# Shaping a Minibinder Against a SAM Domain Protein

The target is a SAM domain-containing protein from Euteleostomi, the bony vertebrates, and the sequence used may be just one domain of it.

Target sequence: MKVTMETKTNDSAEVKSPAENGQTLDTVHWSVSDVACYFRGRGFEVEANAFQDQEIDGKSLLLMTRNDVLTGMKIKLGPALKIYEYHIKPFQARHLNNAA

The site is mostly helical. It offers the hydrophobic Leu70, Leu77 and Leu81, the polar Thr71 and Tyr86, and the charged Arg66, Lys82 and Glu85. Ile75 and Lys76 lie in a loop just before Leu77, Gly78 and Pro79.

The 67-residue binder meets this site with two helices, and its starting sequence is the first running best.

Starting sequence: SLSKKEIKKAILDVMYNILDILMDIFDYIMKKLGLYTEKNKLRFKNMLIKIYDAGEKRVDEILAEMN

Computed backbone of the complex, before any changes:
Amino acid sequence: MKVTMETKTNDSAEVKSPAENGQTLDTVHWSVSDVACYFRGRGFEVEANAFQDQEIDGKSLLLMTRNDVLTGMKIKLGPALKIYEYHIKPFQARHLNNAA
Amino acid sequence: SLSKKEIKKAILDVMYNILDILMDIFDYIMKKLGLYTEKNKLRFKNMLIKIYDAGEKRVDEILAEMN
Repeated sequence: MKVTMETKTNDSAEVKSPAENGQTLDTVHWSVSDVACYFRGRGFEVEANAFQDQEIDGKSLLLMTRNDVLTGMKIKLGPALKIYEYHIKPFQARHLNNAA
Repeated sequence: SLSKKEIKKAILDVMYNILDILMDIFDYIMKKLGLYTEKNKLRFKNMLIKIYDAGEKRVDEILAEMN
């Protein structure tokens, strides 16, 4: 019988995405769950649900246009602007720099 | 001390809250009037986005003049 208590899953659920501690990391390999977890950790619970429902993964974050975020995600404008300006836009900029 | 970037973030965070309040008021009024349609929601949202863009530009101009 193996350990099924998830004593090791803590790291995969909360710390697997160091972007929660820094903003230099690339989201390209993030799963849908990773994206939702990231935004929930920053107080965007309702918005994280919307991203999860639309199956937005880390690659999708890098491809979303401003209009996709502000009008396409069916989320309130204030949170949408915060998410785009403080998170998605910086992720996209960092990815461009890291693609070298 | 606060950098221009931190000051901008603080001002814009207030703007985001105001925009959410305006969206909530719009939703409430339009639902009561029976005018809560996707067309009207999008029209209002786009107007608020234009207001946000103008406001952000003005904040950038003001901060650029601060030294």

Every structure and outcome here comes from prediction, and no binding has been measured. Each candidate makes one or more swaps in the running best and is compared with it.

## Target Leu77 and the adjoining loop

With phenylalanine in place of Met23, in the binder's first helix, predicted affinity falls. Methionine only grazes target Leu77, whereas the ring packs against it. However, binder Lys45 and Leu48 both lose their packing on that leucine, so the new contact seems to come at its neighbors' expense.

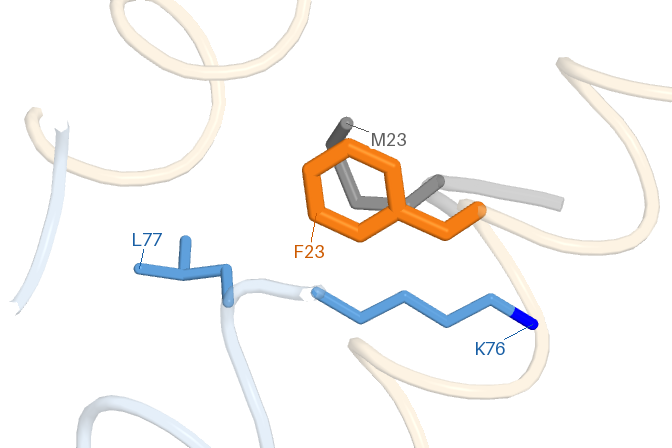
Phenylalanine in place of Met23 near target Lys76 and Leu77, with the old side chain gray, the new one orange and target residues blue. Throughout, dashed lines are the polar contacts of just the one model drawn; the description keeps to bonds found in a majority of the models.

With phenylalanine in place of Leu19, alanine in place of Leu48 and methionine in place of Glu56, the binder is predicted to bind far worse. The two leucines, one from each helix, rest on target Leu77, and their replacements hardly reach it. Removing Glu56 ends a like-charge pairing with target Glu85, and binder Asn17 gains a hydrogen bond to target Lys82. The lost packing probably outweighs both.

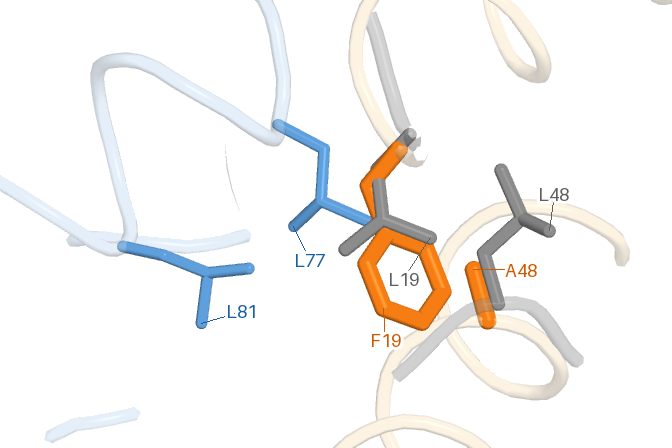
Phenylalanine in place of Leu19 and alanine in place of Leu48, with target Leu77 and Leu81.

Carrying glutamate in place of Asp20, in the first helix, the modelled complex appears less stable than the running best. Aspartate lies against target Lys76 and hydrogen-bonds to the backbone of Gly78. Glutamate merely brushes this region, and binder Tyr16 loses its packing on Gly78. Since the charge is unchanged, length is the likely problem.

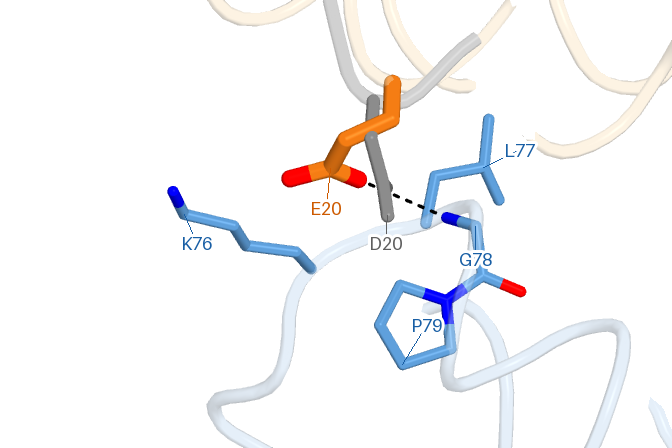
Glutamate in place of Asp20, with target Lys76, Leu77, Gly78 and Pro79.

Against the running best, the candidate with glutamine in place of Asp20 and tryptophan in place of Ile49 loses heavily on predicted affinity. No reliable pose emerges, so the new contacts are unknown. Ile49, in the second helix, normally packs on target Leu70 and Leu77. Tryptophan may be too bulky there, while glutamine lengthens and neutralizes position 20.

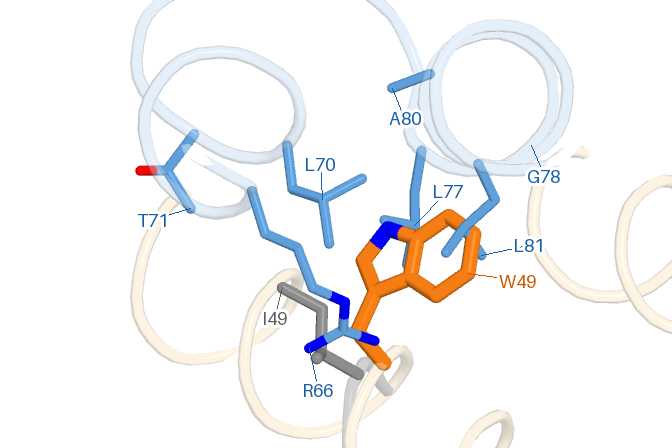
Tryptophan in place of Ile49, laid onto the earlier pose, with target residues including Leu70, Leu77 and Leu81.

If arginine is introduced in place of Asp24, in the first helix, binding is expected to weaken. A salt bridge with target Lys76 gives way to two positive charges close together, which presumably repel.

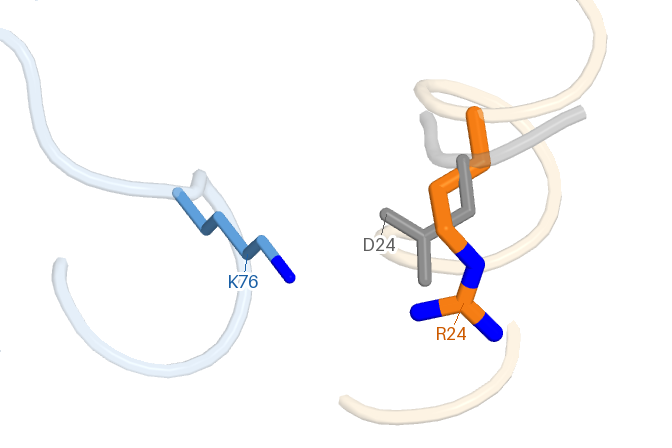
Arginine in place of Asp24, with target Lys76.

## Across the leucine patch

The predicted binding outcome for asparagine in place of Leu19 and lysine in place of Tyr52 is a large loss. The original binder residues cover target Leu77 and Leu81, respectively. The candidate has no dependable pose, plausibly because polar and charged groups make poor partners for leucines.

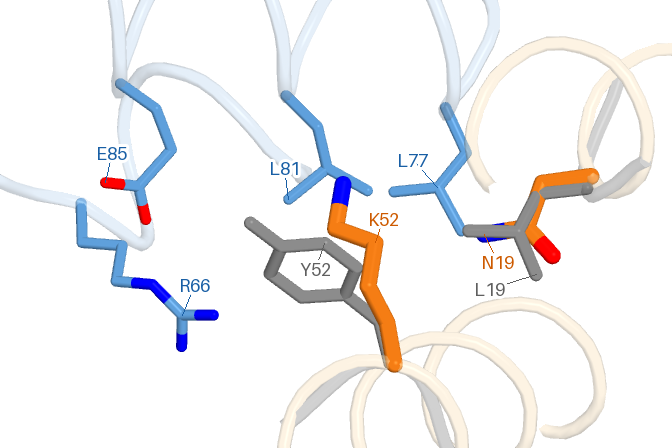
Lysine in place of Tyr52 and asparagine in place of Leu19, laid onto the earlier pose, with target Arg66, Leu77, Leu81 and Glu85.

With leucine in place of Tyr16 and glycine in place of Asp20, predicted affinity falls sharply. Tyr16 spreads from the first helix over target Gly78, Leu81, Lys82 and Tyr86, an area leucine is unlikely to cover. Glycine cannot make aspartate's hydrogen bond and tends to loosen helices. The placement becomes uncertain, and either swap could be responsible.

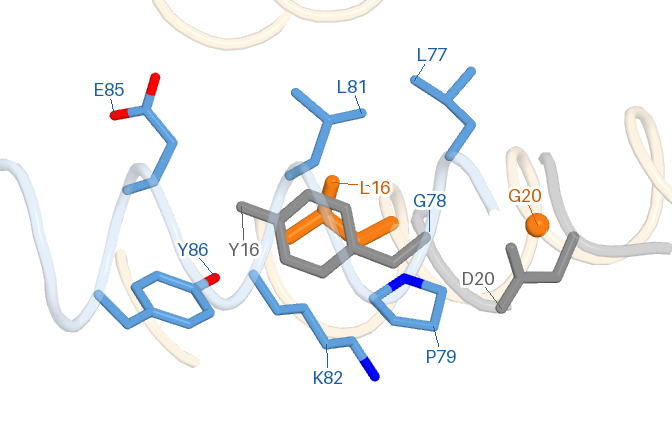
Leucine in place of Tyr16 and glycine in place of Asp20, with target residues including Gly78, Leu81, Lys82 and Tyr86.

Given arginine in place of Lys9 and glutamine in place of Ile49, the binder is predicted to bind much worse. Lys9, in the first helix, leans on target Tyr86, and arginine preserves its charge. Glutamine brings a polar amide to the spot facing target Leu70 and Leu77. That seems the more disruptive swap, though there is no trustworthy pose to check.

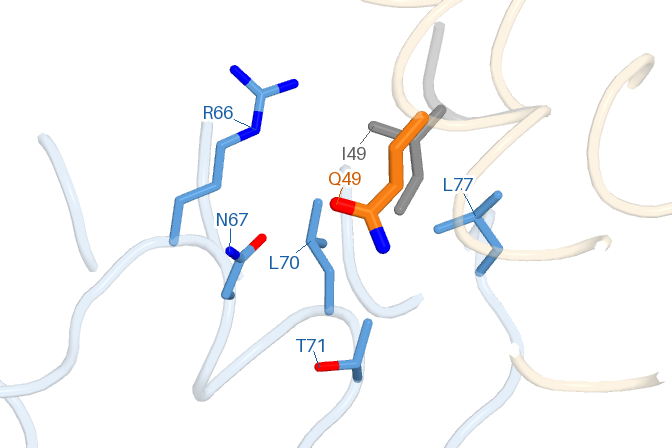
Glutamine in place of Ile49, with target residues including Leu70, Thr71 and Leu77.

Carrying serine in place of Asp13, valine in place of Asp20 and aspartate in place of Asn46, the modelled complex appears far less stable. In the running best, Asp13 hydrogen-bonds to target Tyr86, while Asn46 only skims target Thr71. Valine cannot reproduce Asp20's bond to the target backbone. With three swaps and no settled pose, the cause remains open.

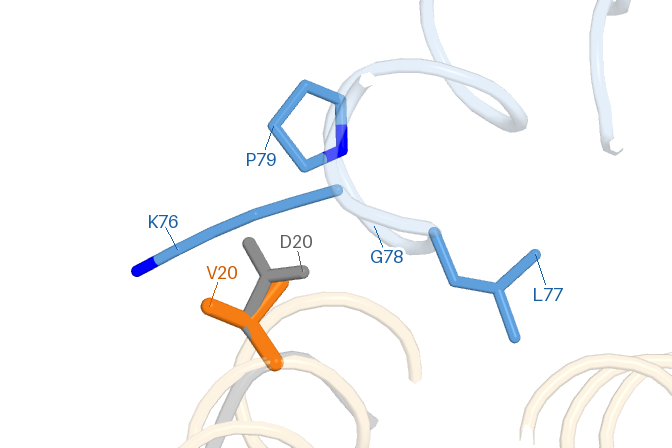
Valine in place of Asp20, laid onto the earlier pose, with target Lys76, Leu77, Gly78 and Pro79.

## Around target Glu85 and Tyr86

Against the running best, the candidate with glutamate in place of Tyr16 and valine in place of Lys45 loses on predicted affinity. Glutamate still packs on target Gly78, Leu81 and Lys82 but misses Tyr86, and binder Asp13 loses its hydrogen bond to that tyrosine. Valine, in the second helix, keeps contact with target Leu77 but gives up lysine's bonds to the backbone of Leu70 and Ile75.

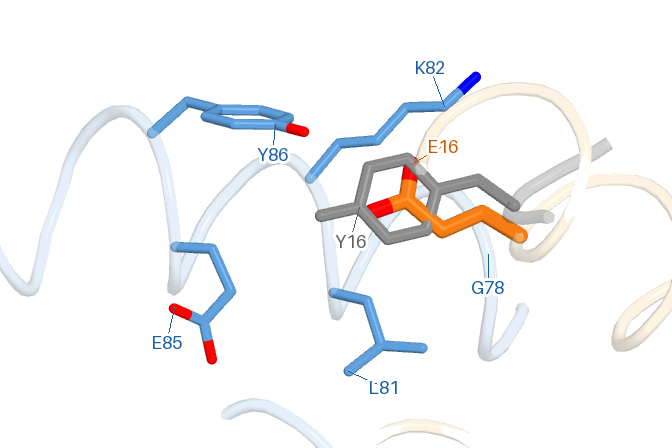
Glutamate in place of Tyr16, with target Gly78, Leu81, Lys82, Glu85 and Tyr86.

If lysine is introduced in place of Leu12 and alanine in place of Glu65, binding is expected to improve. Leu12, in the first helix, scarcely meets target Tyr86, whereas lysine forms a salt bridge with target Glu85. Binder Tyr16 and Tyr52 also gain hydrogen bonds to Glu85, and Tyr52 packs against it. Position 65 makes no lasting target contact in either form, so lysine is the likelier contributor. Both swaps enter the running best.

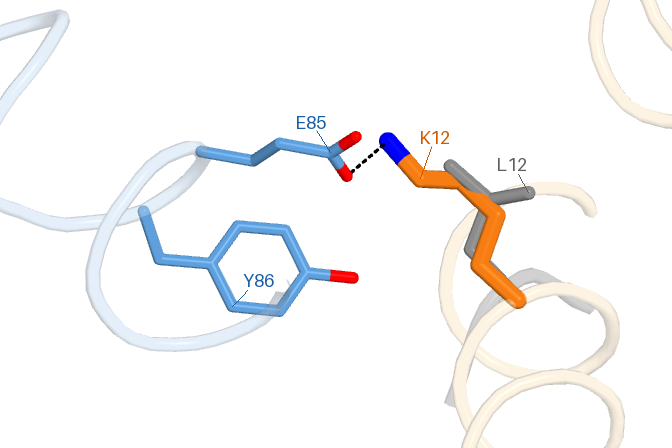
Lysine in place of Leu12, with target Glu85 and Tyr86.

The predicted binding outcome for proline in place of Leu2, alanine in place of Lys9 and histidine in place of Phe26 is a gain. Position 2, in a loop, and position 26, in the first helix, have no persistent target contact before or after. Alanine gives up most of lysine's packing on target Tyr86. The contacts do not explain the gain, and all three swaps are carried forward.

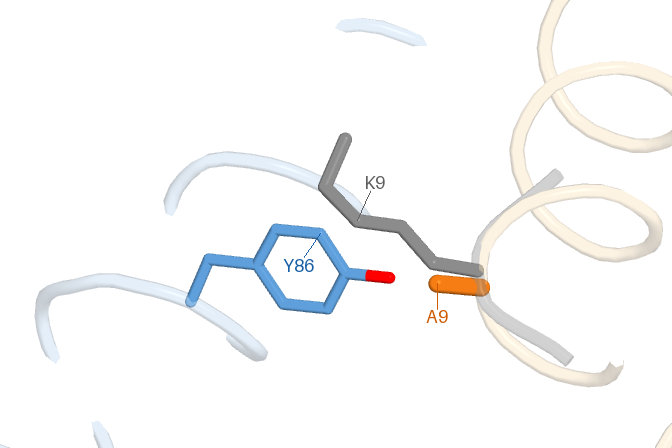
Alanine in place of Lys9, with target Tyr86.

With leucine in place of Ala9 and phenylalanine in place of Leu48, predicted affinity falls steeply. Leucine restores packing on target Tyr86, but phenylalanine makes only glancing contact with target Leu77. Binder Tyr16 and Tyr52 lose their hydrogen bonds to target Glu85, and binder Asp20 no longer packs on target Lys76. Such scattered losses suggest that the fit has shifted.

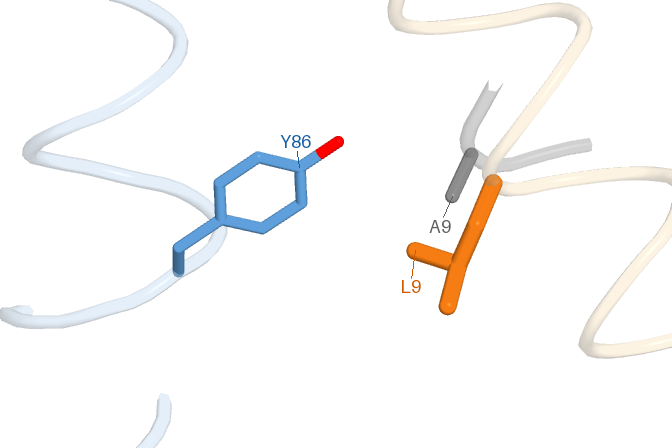
Leucine in place of Ala9, with target Tyr86.

## Along the two binder helices

With isoleucine in place of Lys45, the binder is predicted to bind about as well as before. Lysine's backbone hydrogen bonds and packing give way to light contact with target Leu70, Thr71 and Leu77. Those bonds therefore seem dispensable, which hints that Tyr16 mattered more in the earlier paired swap. The running best keeps Lys45.

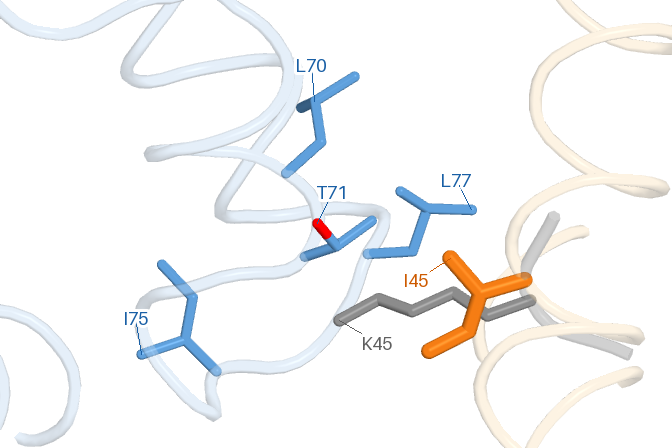
Isoleucine in place of Lys45, with target Leu70, Thr71, Ile75 and Leu77.

Carrying glutamate in place of Asp20 and methionine in place of Ile49, the modelled complex appears much less stable. Asp20 by now bonds to the backbone of both target Leu77 and Gly78. The candidate cannot be placed with confidence. Glutamate alone cost less in an earlier design, so flexible methionine may also be a poor substitute for branched isoleucine against target Leu70 and Leu77.

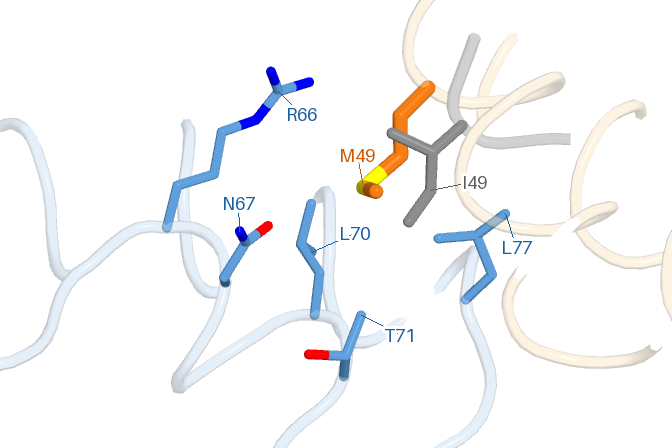
Methionine in place of Ile49, with target residues including Leu70, Thr71 and Leu77.

Against the running best, the candidate with isoleucine in place of Val59 wins on predicted affinity. Neither side chain at this second-helix position keeps contact with the target, so contacts offer no explanation. The extra carbon might improve the binder's own packing. This candidate becomes the running best.

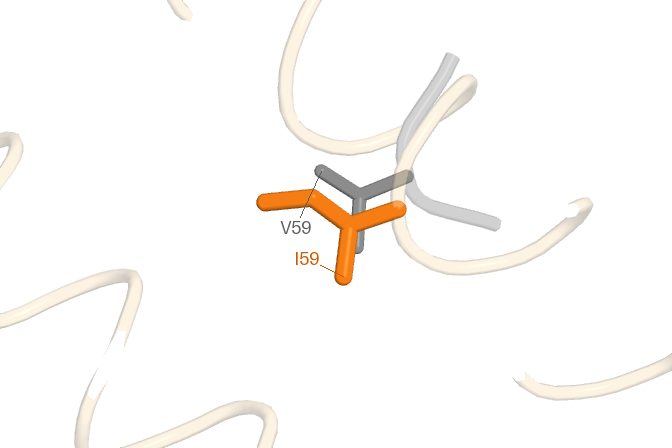
Isoleucine in place of Val59, with no target residue near enough to draw.

If tyrosine is introduced in place of Leu48, binding is expected to weaken greatly. Leucine sits against target Leu77, while tyrosine yields no convincing pose. Together with the alanine and phenylalanine candidates, this single swap suggests that the position needs leucine's size and shape.

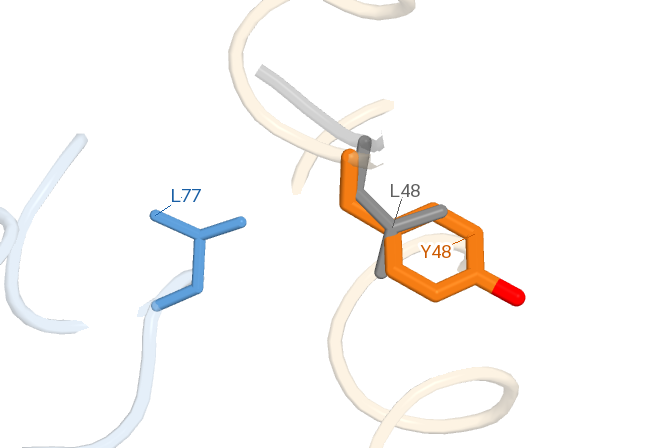
Tyrosine in place of Leu48, with target Leu77.

The predicted binding outcome for leucine in place of Lys12 is a large loss. The salt bridge to target Glu85 gives way to slight contact with Tyr86. Binder Tyr16 and Tyr52 lose their hydrogen bonds to Glu85, and binder Asp13 loses a salt bridge it has acquired with target Lys82. This reversal isolates Lys12, which appears to support a whole polar network.

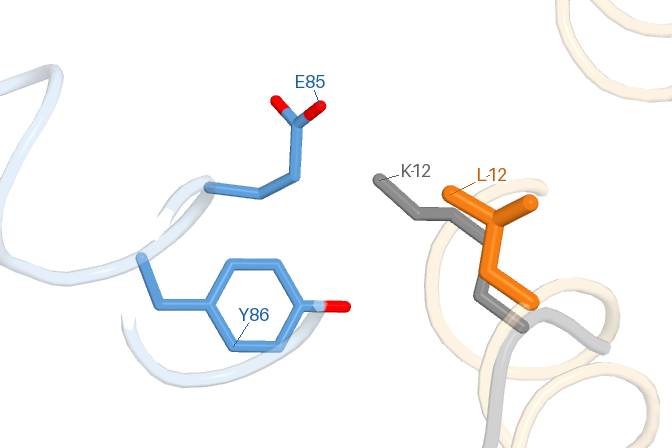
Leucine in place of Lys12, with target Glu85 and Tyr86.

## What the target wants from a binder

The best design overall differs from the start by Pro2, Ala9, Lys12, His26, Ile59 and Ala65. Its interface is modelled with confidence, and its predicted binding is far better than the start's.

Final sequence: SPSKKEIKAAIKDVMYNILDILMDIHDYIMKKLGLYTEKNKLRFKNMLIKIYDAGEKRIDEILAAMN

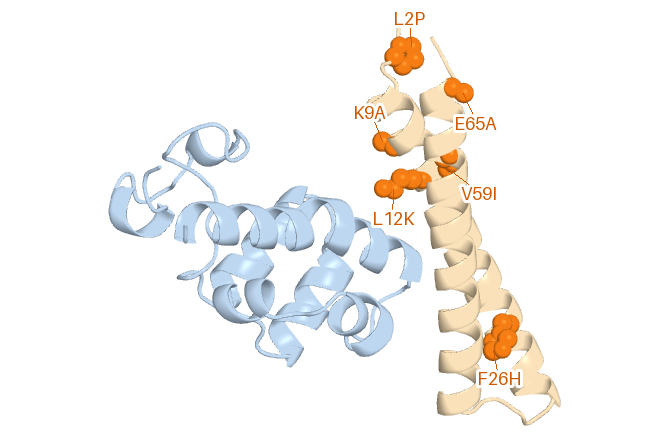
The final complex, with the target pale blue, the binder pale orange and side chains that differ from the start as orange spheres.

The predictions favor medium-sized aliphatic side chains around target Leu77: binder Leu19, Leu48 and Ile49, the last also covering target Leu70. Binder Tyr16 and Tyr52 pack on target Leu81 and hydrogen-bond to Glu85. Of these five positions, only 48 is tested alone, so the case for the others is less certain.

Around this core, the predictions favor a positive side chain at binder position 12 for target Glu85, a short aspartate at 20 for the backbone of target Leu77 and Gly78, and aspartate over arginine at 24. The final model also pairs binder Asp13 with target Lys82 and binder Asp53 with target Arg66, and rests binder Leu42 on target Thr71. Position 45 tolerates isoleucine, and isoleucine is favored at 59, away from the target.

The predictions argue against crowding target Leu77 with aromatic rings, facing the leucine patch with strongly polar side chains, lengthening binder Asp20, or setting a positive charge beside target Lys76.